Nanobody substitutions at a glutaredoxin surface of helix, loop and strand

An arginine on one of the target's helices gives this site its character: it offers a positive charge at the edge of the surface, with a glutamate one helical turn before it and an exposed strand nearby. The target is a glutaredoxin from Betaproteobacteria, a member of a family of small redox proteins that work on thiols and disulfides. The binder is a nanobody, and both chains are numbered sequentially from their first residue, so the nanobody numbers follow no antibody scheme. Nothing here was measured at the bench; the structures and the outcomes alike are computed.

The target sequence is MTALPGRHLTLYSRAWCHLCEQMRDALEPLMREFGATLEVIDVDADPALVALYDELVPVLVCEGVELCHYRLDAERVRAALVRPRA

The starting nanobody is QVQLQESGGGLVAAGGSLRLSCAASGNIIRIIEDGWYRQAPGKERELVASIIRDVTTDYADSVKGRFTISRDNAKNTVYLAMASLKPEDTAVYYCAAFIARRSPRNPSTLVYRPYWGQGTQVTVSS

Structure prediction before any mutation:
């Protein structure tokens, strides 16, 4: 909706992961609403990410801070997507 | 990279018709939503029409019944058919899309974000 650059969220995810697909599907309309960028990273492509997130995927992170894992916390995600005020 | 290329703008007399086109190119996995926005001088950019996953359309009240959005999935192109044009429709029209693509730096990474065209001028003379 907005023409301005939005926030950037990272979803740590895995192939063949039902919870990961559910979180991504729930995130899509929120990311569209706020014009935000979502990166979806396959943890299995990087051994360091497996070490960090193997038992936690899906994990949603903004600026190094976890917003939620396993299931979407819509309230926390909306709070993160609201742009900082000057 | 993903690019949106608009065409079809120009000068038209009141009561006339135009058809805008916006072709999306690049390593696109899926176009989730696309549509048209416009900005007249001195006004904020406003939604004109959008289409989500080829099914759900939305129109600004000021264009309902006169404008039709459609998409050609084979060409990754969205269209705006504008009829019964009025001087009030004069604006720069922007194509926008929310697109999933692969990251060029990390092919295992998917990126979902908005993309905008550069705009095309539509001028409706009285």
């Amino acid at each position: 909706m907005t023409a301005l650059p939005g926030r950037h969220l990272t979803l740590y995810s895995r192939a063949w992961c039902h919870l990961c697909e559910q979180m991504r599907d729930a995130l899509e309309p929120l990311m569209r609403e706020f014009g935000a960028t979502l990166e979806v990273i396959d943890v299995d492509a990087d051994p360091a990410l497996v070490a960090l997130y193997d038992e936690l995927v899906p994990v949603l992170v903004c600026e190094g801070v976890e917003l939620c894992h396993y299931r979407l916390d819509a309230e926390r995600v909306r709070a993160a997507l609201v742009r900082p005020r000057a | 990279q993903v690019q949106l290329q608009e065409s079809g703008g120009g000068l038209v007399a009141a009561g006339g018709s135009l058809r805008l086109s916006c072709a999306a190119s690049g390593n696109i996995i899926r176009i989730i939503e696309d549509g048209w926005y416009r900005q007249a001088p001195g006004k904020e950019r406003e939604l004109v029409a959008s289409i989500i996953r080829d099914v759900t359309t939305d129109y600004a009240d000021s264009v309902k019944g006169r404008f039709t959005i459609s998409r050609d999935n084979a060409k990754n192109t969205v269209y705006l058919a504008m009829a019964s044009l009025k001087p009030e429709d004069t604006a720069v029209y922007y194509c926008a899309a929310f697109i999933a693509r692969r990251s060029p730096r990390n092919p295992s990474t998917l990126v979902y974000r908005p993309y905008w065209g550069q705009g095309t001028q539509v001028t409706v003379s009285s």

The arginine is the target's R32, and the glutamate is its E28. In the starting model, the binder's E33 in CDR1 formed a salt bridge with the target's R32, while the binder's R53 in CDR2 formed one with the target's E28. CDR1 residue I32 also lay against E28. CDR3 did most of the remaining work. Its F98 sat on the target's M31 and R32, its T109 on E39, its R113 on T37 and its P114 on G35. The backbones of binder residues L110 and Y112 hydrogen-bonded with those of the target's V40 and L38, and the Y112 ring covered R24, L38 and V40.

The first mutant carried P114→M, near the end of CDR3, where the proline had rested on the target's G35. It ranked far worse than the starting design, which stayed the running best. The model no longer gave a trustworthy placement for the mutant, so no new contacts can be read. A longer, more flexible side chain may have suited this spot poorly in that sequence.

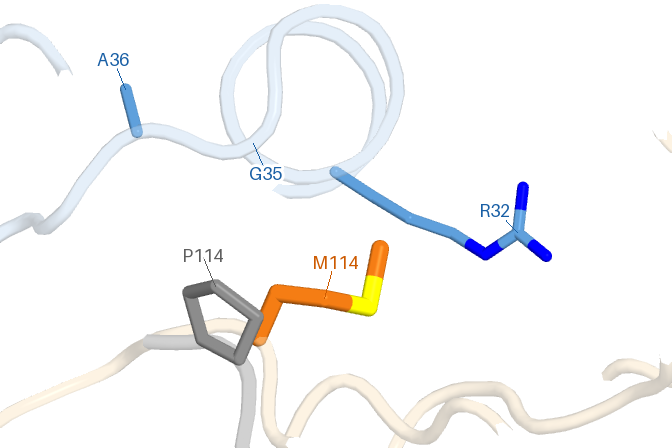
Close-up of P114→M, with the old side chain in gray, the new one in orange and the target's R32, G35 and A36 in blue. These views use one predicted model apiece and draw its polar contacts as dashes; the text counts only contacts that most of the models share.

Next came I32→F in CDR1, a substitution at the residue that lay against the target's E28. This mutant ranked better and became the running best. F32 kept the contact with E28, and the binder's Y112 now reached E28 too, although framework residues Y37 and R45 lost their contacts with the target's M1 and A3. The larger aromatic ring probably covers more of the helix surface than isoleucine did.

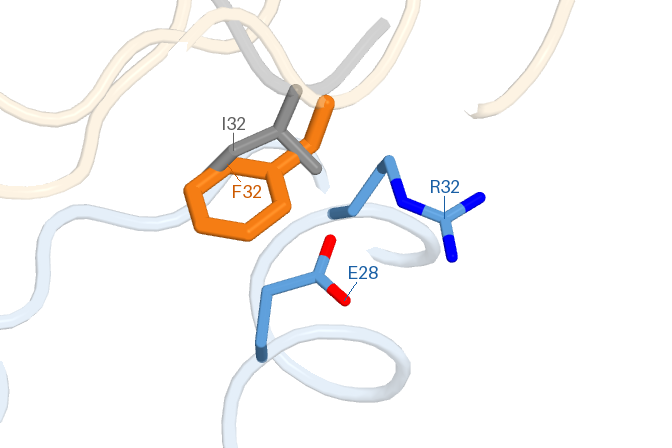
Close-up of I32→F beside the target's E28 and R32.

The triple mutant T109→Y/V111→Y/R113→K changed three CDR3 residues that faced the strand: T109 sat on the target's E39, V111 only grazed T37 and L38, and R113 rested on T37. Predicted affinity decreased sharply, and the running best was kept. The mutant had no reliable modelled pose. Two bulky tyrosines may have crowded the strand, but the three substitutions cannot be separated.

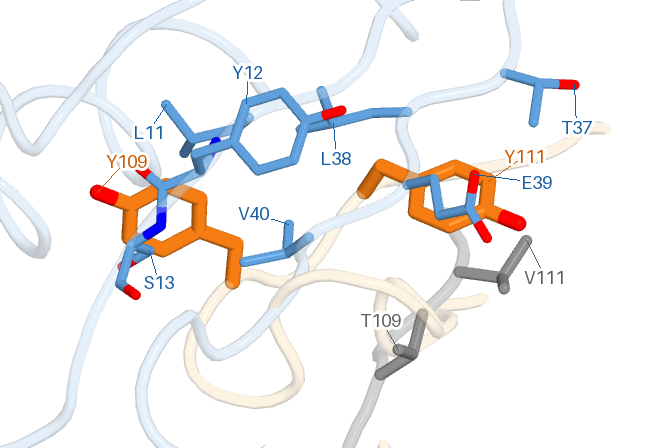
Close-up of T109→Y and V111→Y, laid onto the earlier design's pose, with the target's L11, Y12, S13, T37, L38, E39 and V40.

R53→I/F98→M/L110→S touched three separate parts of the interface. R53 had formed the salt bridge with the target's E28, F98 had covered M31 and R32, and L110 had paired through its backbone with V40. The mutant was predicted to bind much more weakly and was set aside. Its placement on the target was too uncertain to interpret. Losing the positive charge opposite E28 is one plausible cost, though the blame could lie with any of the three.

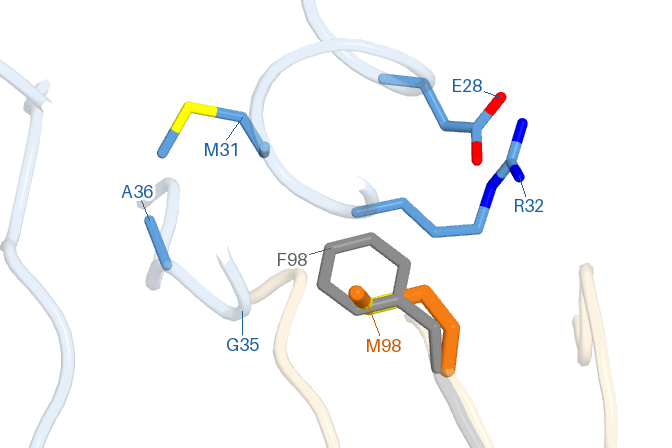
Close-up of F98→M, laid onto the earlier design's pose, with the target's E28, M31, R32, G35 and A36.

In I52→H/S108→H/T109→S, the first residue had only brushed the target's R32, the second had lightly touched V40, D42 and A45, and the third had sat on E39. The mutant ranked about level with the running best, which was retained. H52 gained a hydrogen bond to R32, H108 settled on A45, and S109 contacted both E39 and I41. Against that, the binder's R53 lost its salt bridge with E28. These gains and that loss may have roughly cancelled.

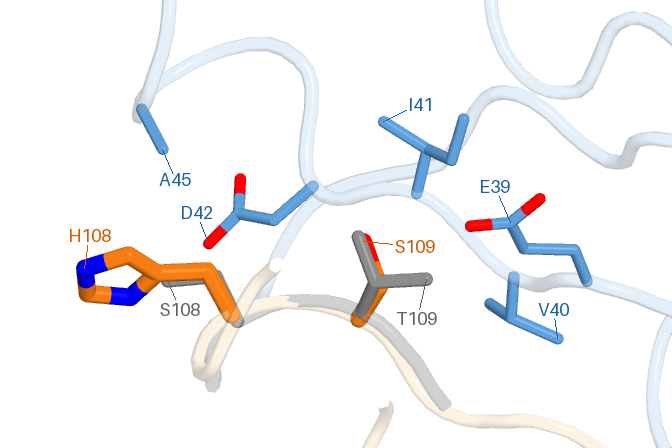
Close-up of T109→S and S108→H with the target's E39, V40, I41, D42 and A45.

A100→L/V111→I/P114→M put methionine at position 114 again, this time with two other CDR3 substitutions and with F32 already in place. A100 had no steady contact with the target, V111 grazed T37 and L38, and P114 rested on G35. The mutant was expected to be a stronger binder and became the running best. Yet L100 and M114 made no steady contact, and I111 touched the target as lightly as valine had. The contacts do not explain the gain, and the shared credit cannot be divided.

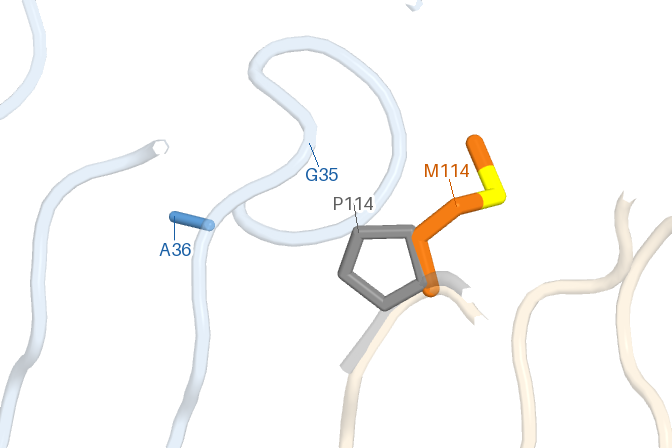
Close-up of P114→M with the target's G35 and A36.

The mutant T109→R/L110→I/Y112→V altered the stretch of CDR3 that runs along the strand. T109 sat on the target's E39. L110 packed against V40 and paired with its backbone. Y112 hydrogen-bonded to R24, covered R24, E28, L38 and V40, and paired through its backbone with L38. The mutant ranked far worse and was not carried forward. No dependable pose emerged. Valine has neither the ring nor the hydroxyl of tyrosine, which probably mattered, but the other two substitutions may also have contributed.

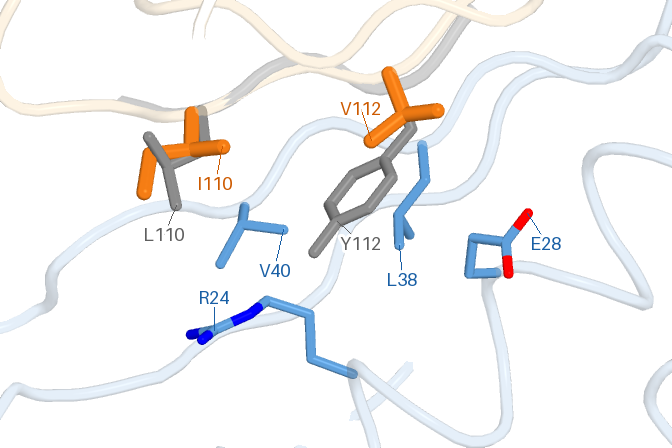
Close-up of Y112→V and L110→I, laid onto the earlier design's pose, with the target's R24, E28, L38 and V40.

V55→G was tested alone in CDR2, at a residue with no steady contact with the target. Predicted affinity was essentially unchanged, and the running best stayed in place. Glycine made no steady contact either, which fits a position lying away from the interface.

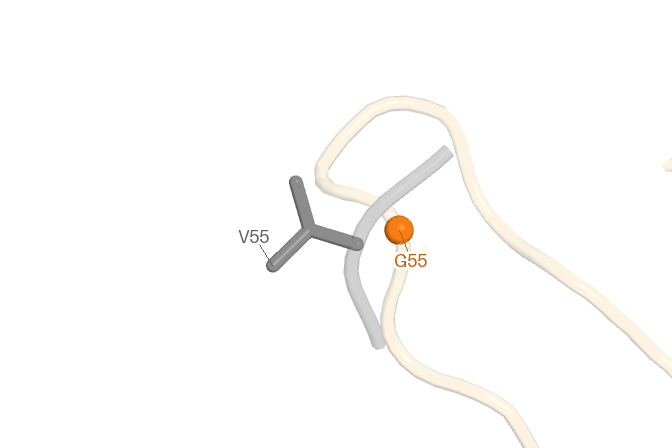
Close-up of V55→G, where no target residue is close enough to be drawn.

With F32→I/I52→L/R53→S, CDR1 regained its original isoleucine while CDR2 changed at two places. F32 lay against the target's E28, I52 brushed R32, and R53 no longer had a steady contact in the running best. The mutant was predicted to bind about equally well, so it did not replace the running best. I32 still met E28, L52 now packed on R32, and the binder's R30 formed a salt bridge with E28. That new charge pairing may have offset the loss of the phenylalanine ring.

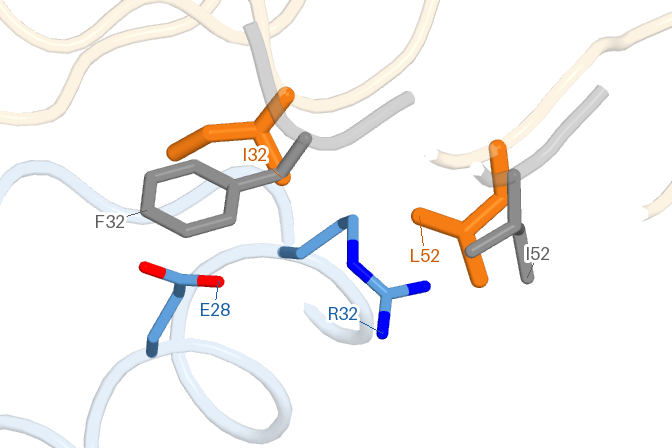
Close-up of F32→I and I52→L with the target's E28 and R32.

T109→R was then tried by itself, at the threonine resting on the target's E39. This mutant ranked far worse, and the running best was unchanged. Its pose could not be trusted. Arginine's charge should be attracted to glutamate, so charge alone does not account for the result; the much greater bulk of arginine is a likelier problem.

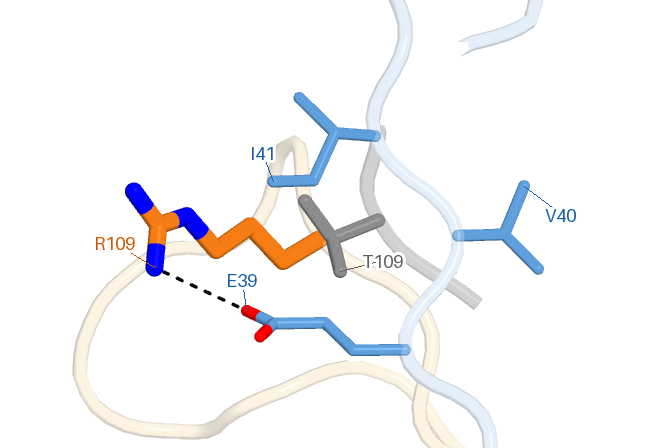
Close-up of T109→R with the target's E39, V40 and I41.

F32→W/F98→P/T109→I replaced both phenylalanines along with the threonine. F32 lay against the target's E28, F98 covered M31 and R32, and T109 sat on E39. The mutant was expected to be a much weaker binder and went no further. The model offered no firm placement. Proline cannot supply the aromatic surface that F98 gave to the helix, though neither of the other changes can be cleared.

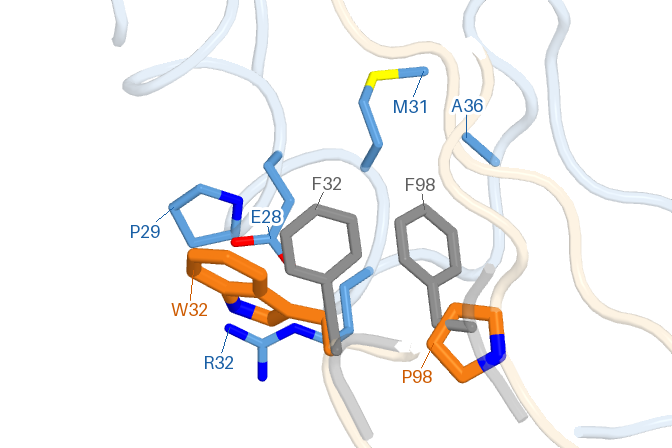
Close-up of F32→W and F98→P, laid onto the earlier design's pose, with the target's E28, P29, M31, R32 and A36.

The substitutions in E33→Y/Y112→L/R113→N reached from CDR1 to the end of CDR3. E33 formed the salt bridge with the target's R32, Y112 joined R24, E28, L38 and V40, and R113 rested on T37. Predicted affinity fell steeply, leaving the running best as it was. Again the pose was unreliable. Tyrosine cannot replace the negative charge that E33 presented to R32, a probable contributor among three.

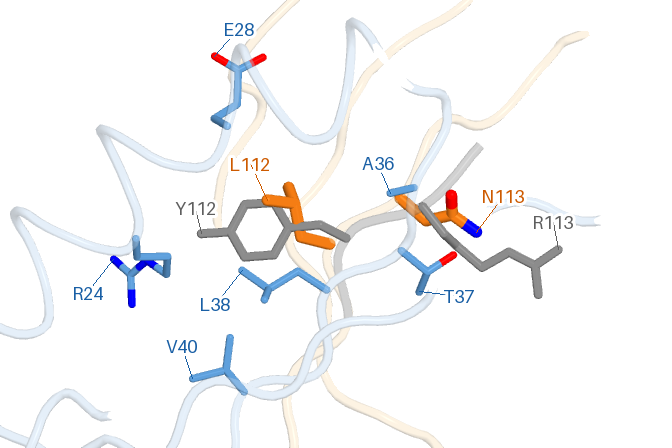
Close-up of Y112→L and R113→N with the target's R24, E28, A36, T37, L38 and V40.

V55→G/D58→T/R113→G combined two CDR2 residues that had no steady contact with the target and the CDR3 arginine that rested on T37. The mutant ranked better and became the running best. G55 and T58 still made no steady contact, and G113 only skimmed the target's A36. The gain came despite a smaller contact at position 113, so the interface does not explain it. V55→G had made no difference alone in the previous background, which leaves D58→T, R113→G or the combination as possible sources.

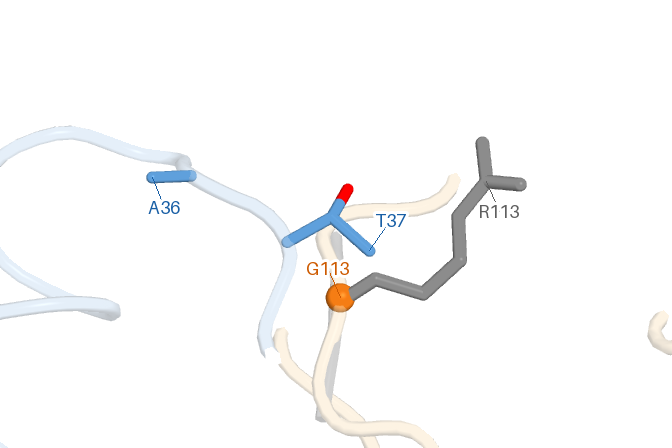
Close-up of R113→G with the target's A36 and T37.

F32→R/F98→I/M114→T came next. F32 lay against the target's E28, F98 covered M31 and R32, and M114 lightly touched M1 and G35. The mutant was predicted to bind far worse and was dropped. No confident arrangement was recovered. An arginine at 32 might have been attracted to E28, so the loss of the F98 ring is a more natural suspect, but it was not tested alone.

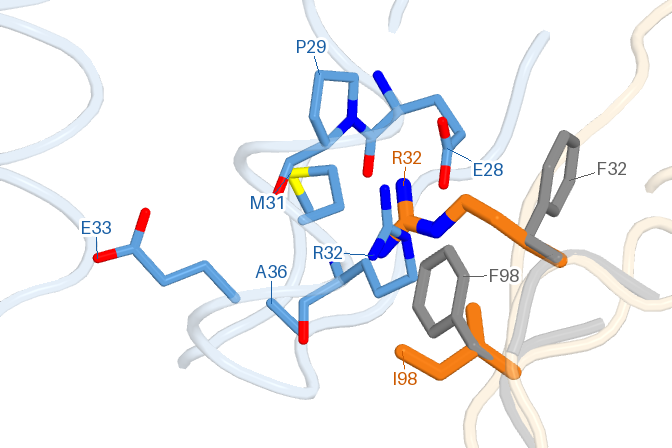
Close-up of F32→R and F98→I, laid onto the earlier design's pose, with the target's E28, P29, M31, R32, E33 and A36.

In T58→D/T109→I/M114→P, positions 58 and 114 returned to their starting residues while 109 became isoleucine. T58 had no steady contact, T109 sat on the target's E39, and M114 grazed M1 and G35. This mutant ranked far worse, and the running best held. Its placement was unresolved. Isoleucine lacks threonine's hydroxyl, which could matter beside a charged glutamate, but three changes came together.

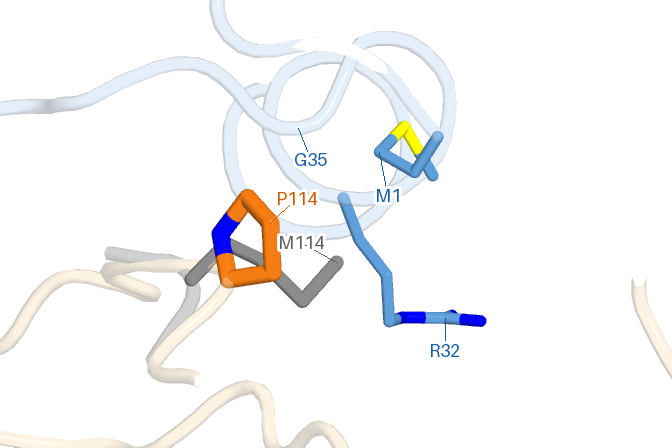
Close-up of M114→P, laid onto the earlier design's pose, with the target's M1, R32 and G35.

E33→H/S108→W/Y112→D again touched both CDR1 and CDR3. E33 held the salt bridge with the target's R32, S108 brushed V40, D42 and A45, and Y112 hydrogen-bonded to R24 while covering E28, L38 and V40. The mutant was predicted to bind much more weakly and was not kept. Its pose was too uncertain to read. Aspartate removes the tyrosine's broad ring and would put a negative charge near E28, a likely penalty, though not one isolated here.

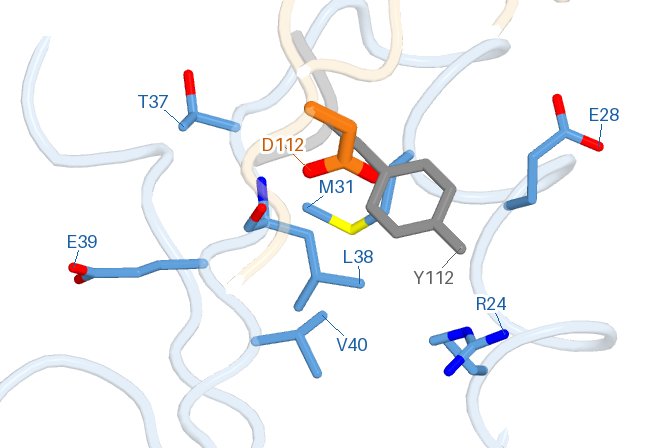
Close-up of Y112→D, laid onto the earlier design's pose, with the target's R24, E28, M31, T37, L38, E39 and V40.

The mutant S108→T/T109→S/G113→Y made two small exchanges and one large one. S108 lightly touched the target's V40, D42 and A45, T109 sat on E39, and G113 skimmed A36. Predicted affinity decreased by a wide margin, so the running best was retained. Here the contacts could be read: T108 touched the same residues as before, S109 only grazed E39, V40 and I41, and Y113 packed on T37. The weaker contact at 109 may have contributed, but it seems too small to explain so large a drop.

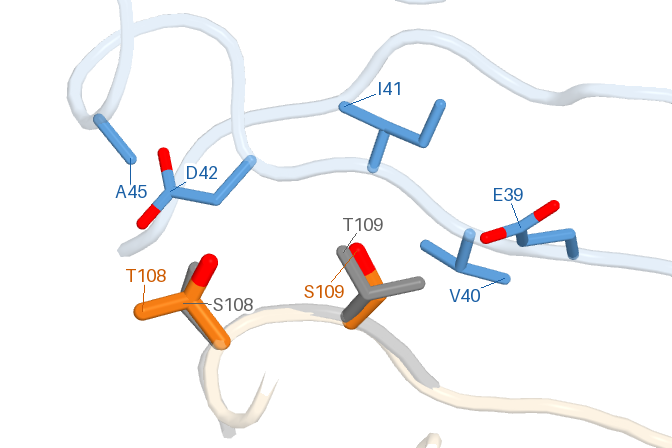
Close-up of T109→S and S108→T with the target's E39, V40, I41, D42 and A45.

M114→P, made alone, restored the starting proline at a position where methionine lightly touched the target's M1 and G35. The mutant ranked far worse, and methionine stayed. No reliable pose remained. Since proline had served in the starting design, its effect appears to depend on the surrounding CDR3 sequence; the contacts do not show how.

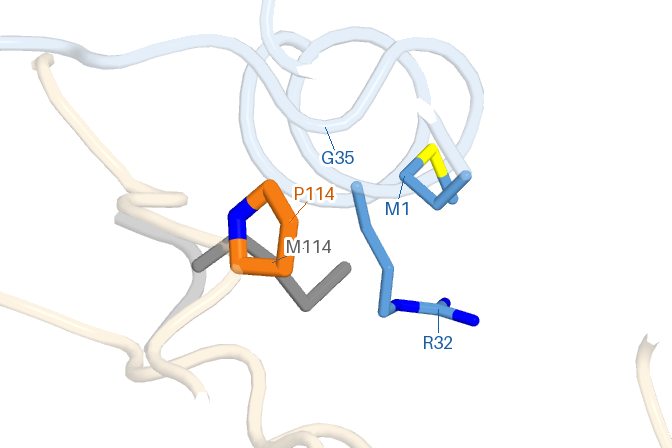
Close-up of M114→P, laid onto the earlier design's pose, with the target's M1, R32 and G35.

F32→M/F98→Y/Y112→R changed three aromatic residues at once. F32 lay against the target's E28, F98 covered M31 and R32, and Y112 hydrogen-bonded to R24 while packing on E28, L38 and V40. The mutant was expected to be a far weaker binder, and the running best stood. Its pose was not dependable. Arginine at 112 would bring a positive charge close to the target's R24, a plausible source of repulsion, but the substitutions were not separated.

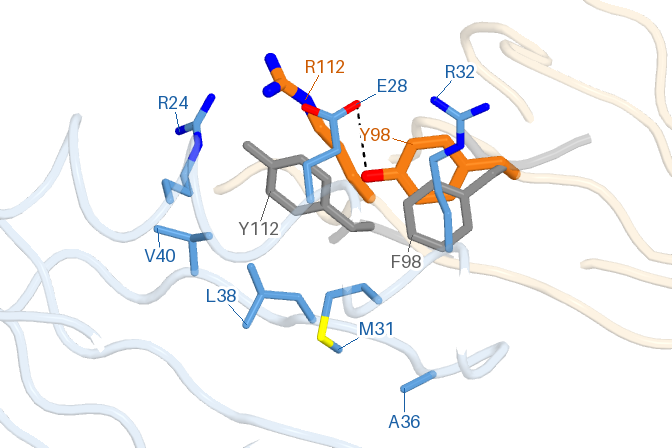
Close-up of Y112→R and F98→Y with the target's R24, E28, M31, R32, A36, L38 and V40.

The overall best was therefore the mutant that introduced G55, T58 and G113, on top of the earlier F32, L100, I111 and M114. It ranked far better than the starting design, with a confidently modelled interface. Its sequence is QVQLQESGGGLVAAGGSLRLSCAASGNIIRIFEDGWYRQAPGKERELVASIIRDGTTTYADSVKGRFTISRDNAKNTVYLAMASLKPEDTAVYYCAAFILRRSPRNPSTLIYGMYWGQGTQVTVSS

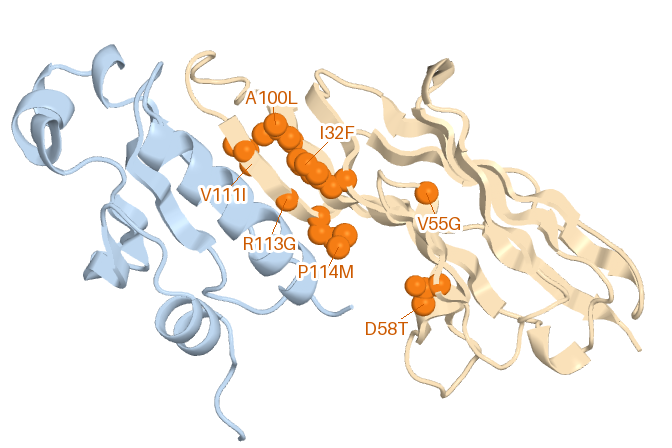
The whole final complex, with the target in pale blue, the binder in pale orange and the side chains that differ from the start as orange spheres.

For this target, the predictions favor a binder that meets the helix with charge and aromatic surface, and the strand with a well-fitted CDR3. At binder position 33, an acid suits the target's R32; both mutants that removed it fell far behind, though always with other changes. Position 32 favors phenylalanine over isoleucine beside the target's E28, as the single substitution showed, although isoleucine held level when CDR2 changed too.

Phenylalanine at 98 and tyrosine at 112 appear to be the aromatic anchors, the first on M31 and R32, the second across E28, L38 and V40 with a hydrogen bond to R24. Every mutant that altered either one ranked far worse, but none tested them singly. Position 110 contributes a backbone hydrogen bond with V40, and leucine is the safest choice there on similarly mixed evidence.

Position 109 favors a small, polar side chain against E39. Arginine failed alone, tyrosine and isoleucine failed in company, and serine held level in one combination but not in another. Position 113 did well with glycine in a combined mutant, so a large contact there seems unnecessary. Position 114 needs to be judged with its neighbors: methionine hurt the starting design, yet reverting it to proline hurt the later one. The predictions therefore advise against bulk at 109, against losing the acid at 33 or the rings at 98 and 112, and against assuming that a residue useful in one CDR3 will suit another.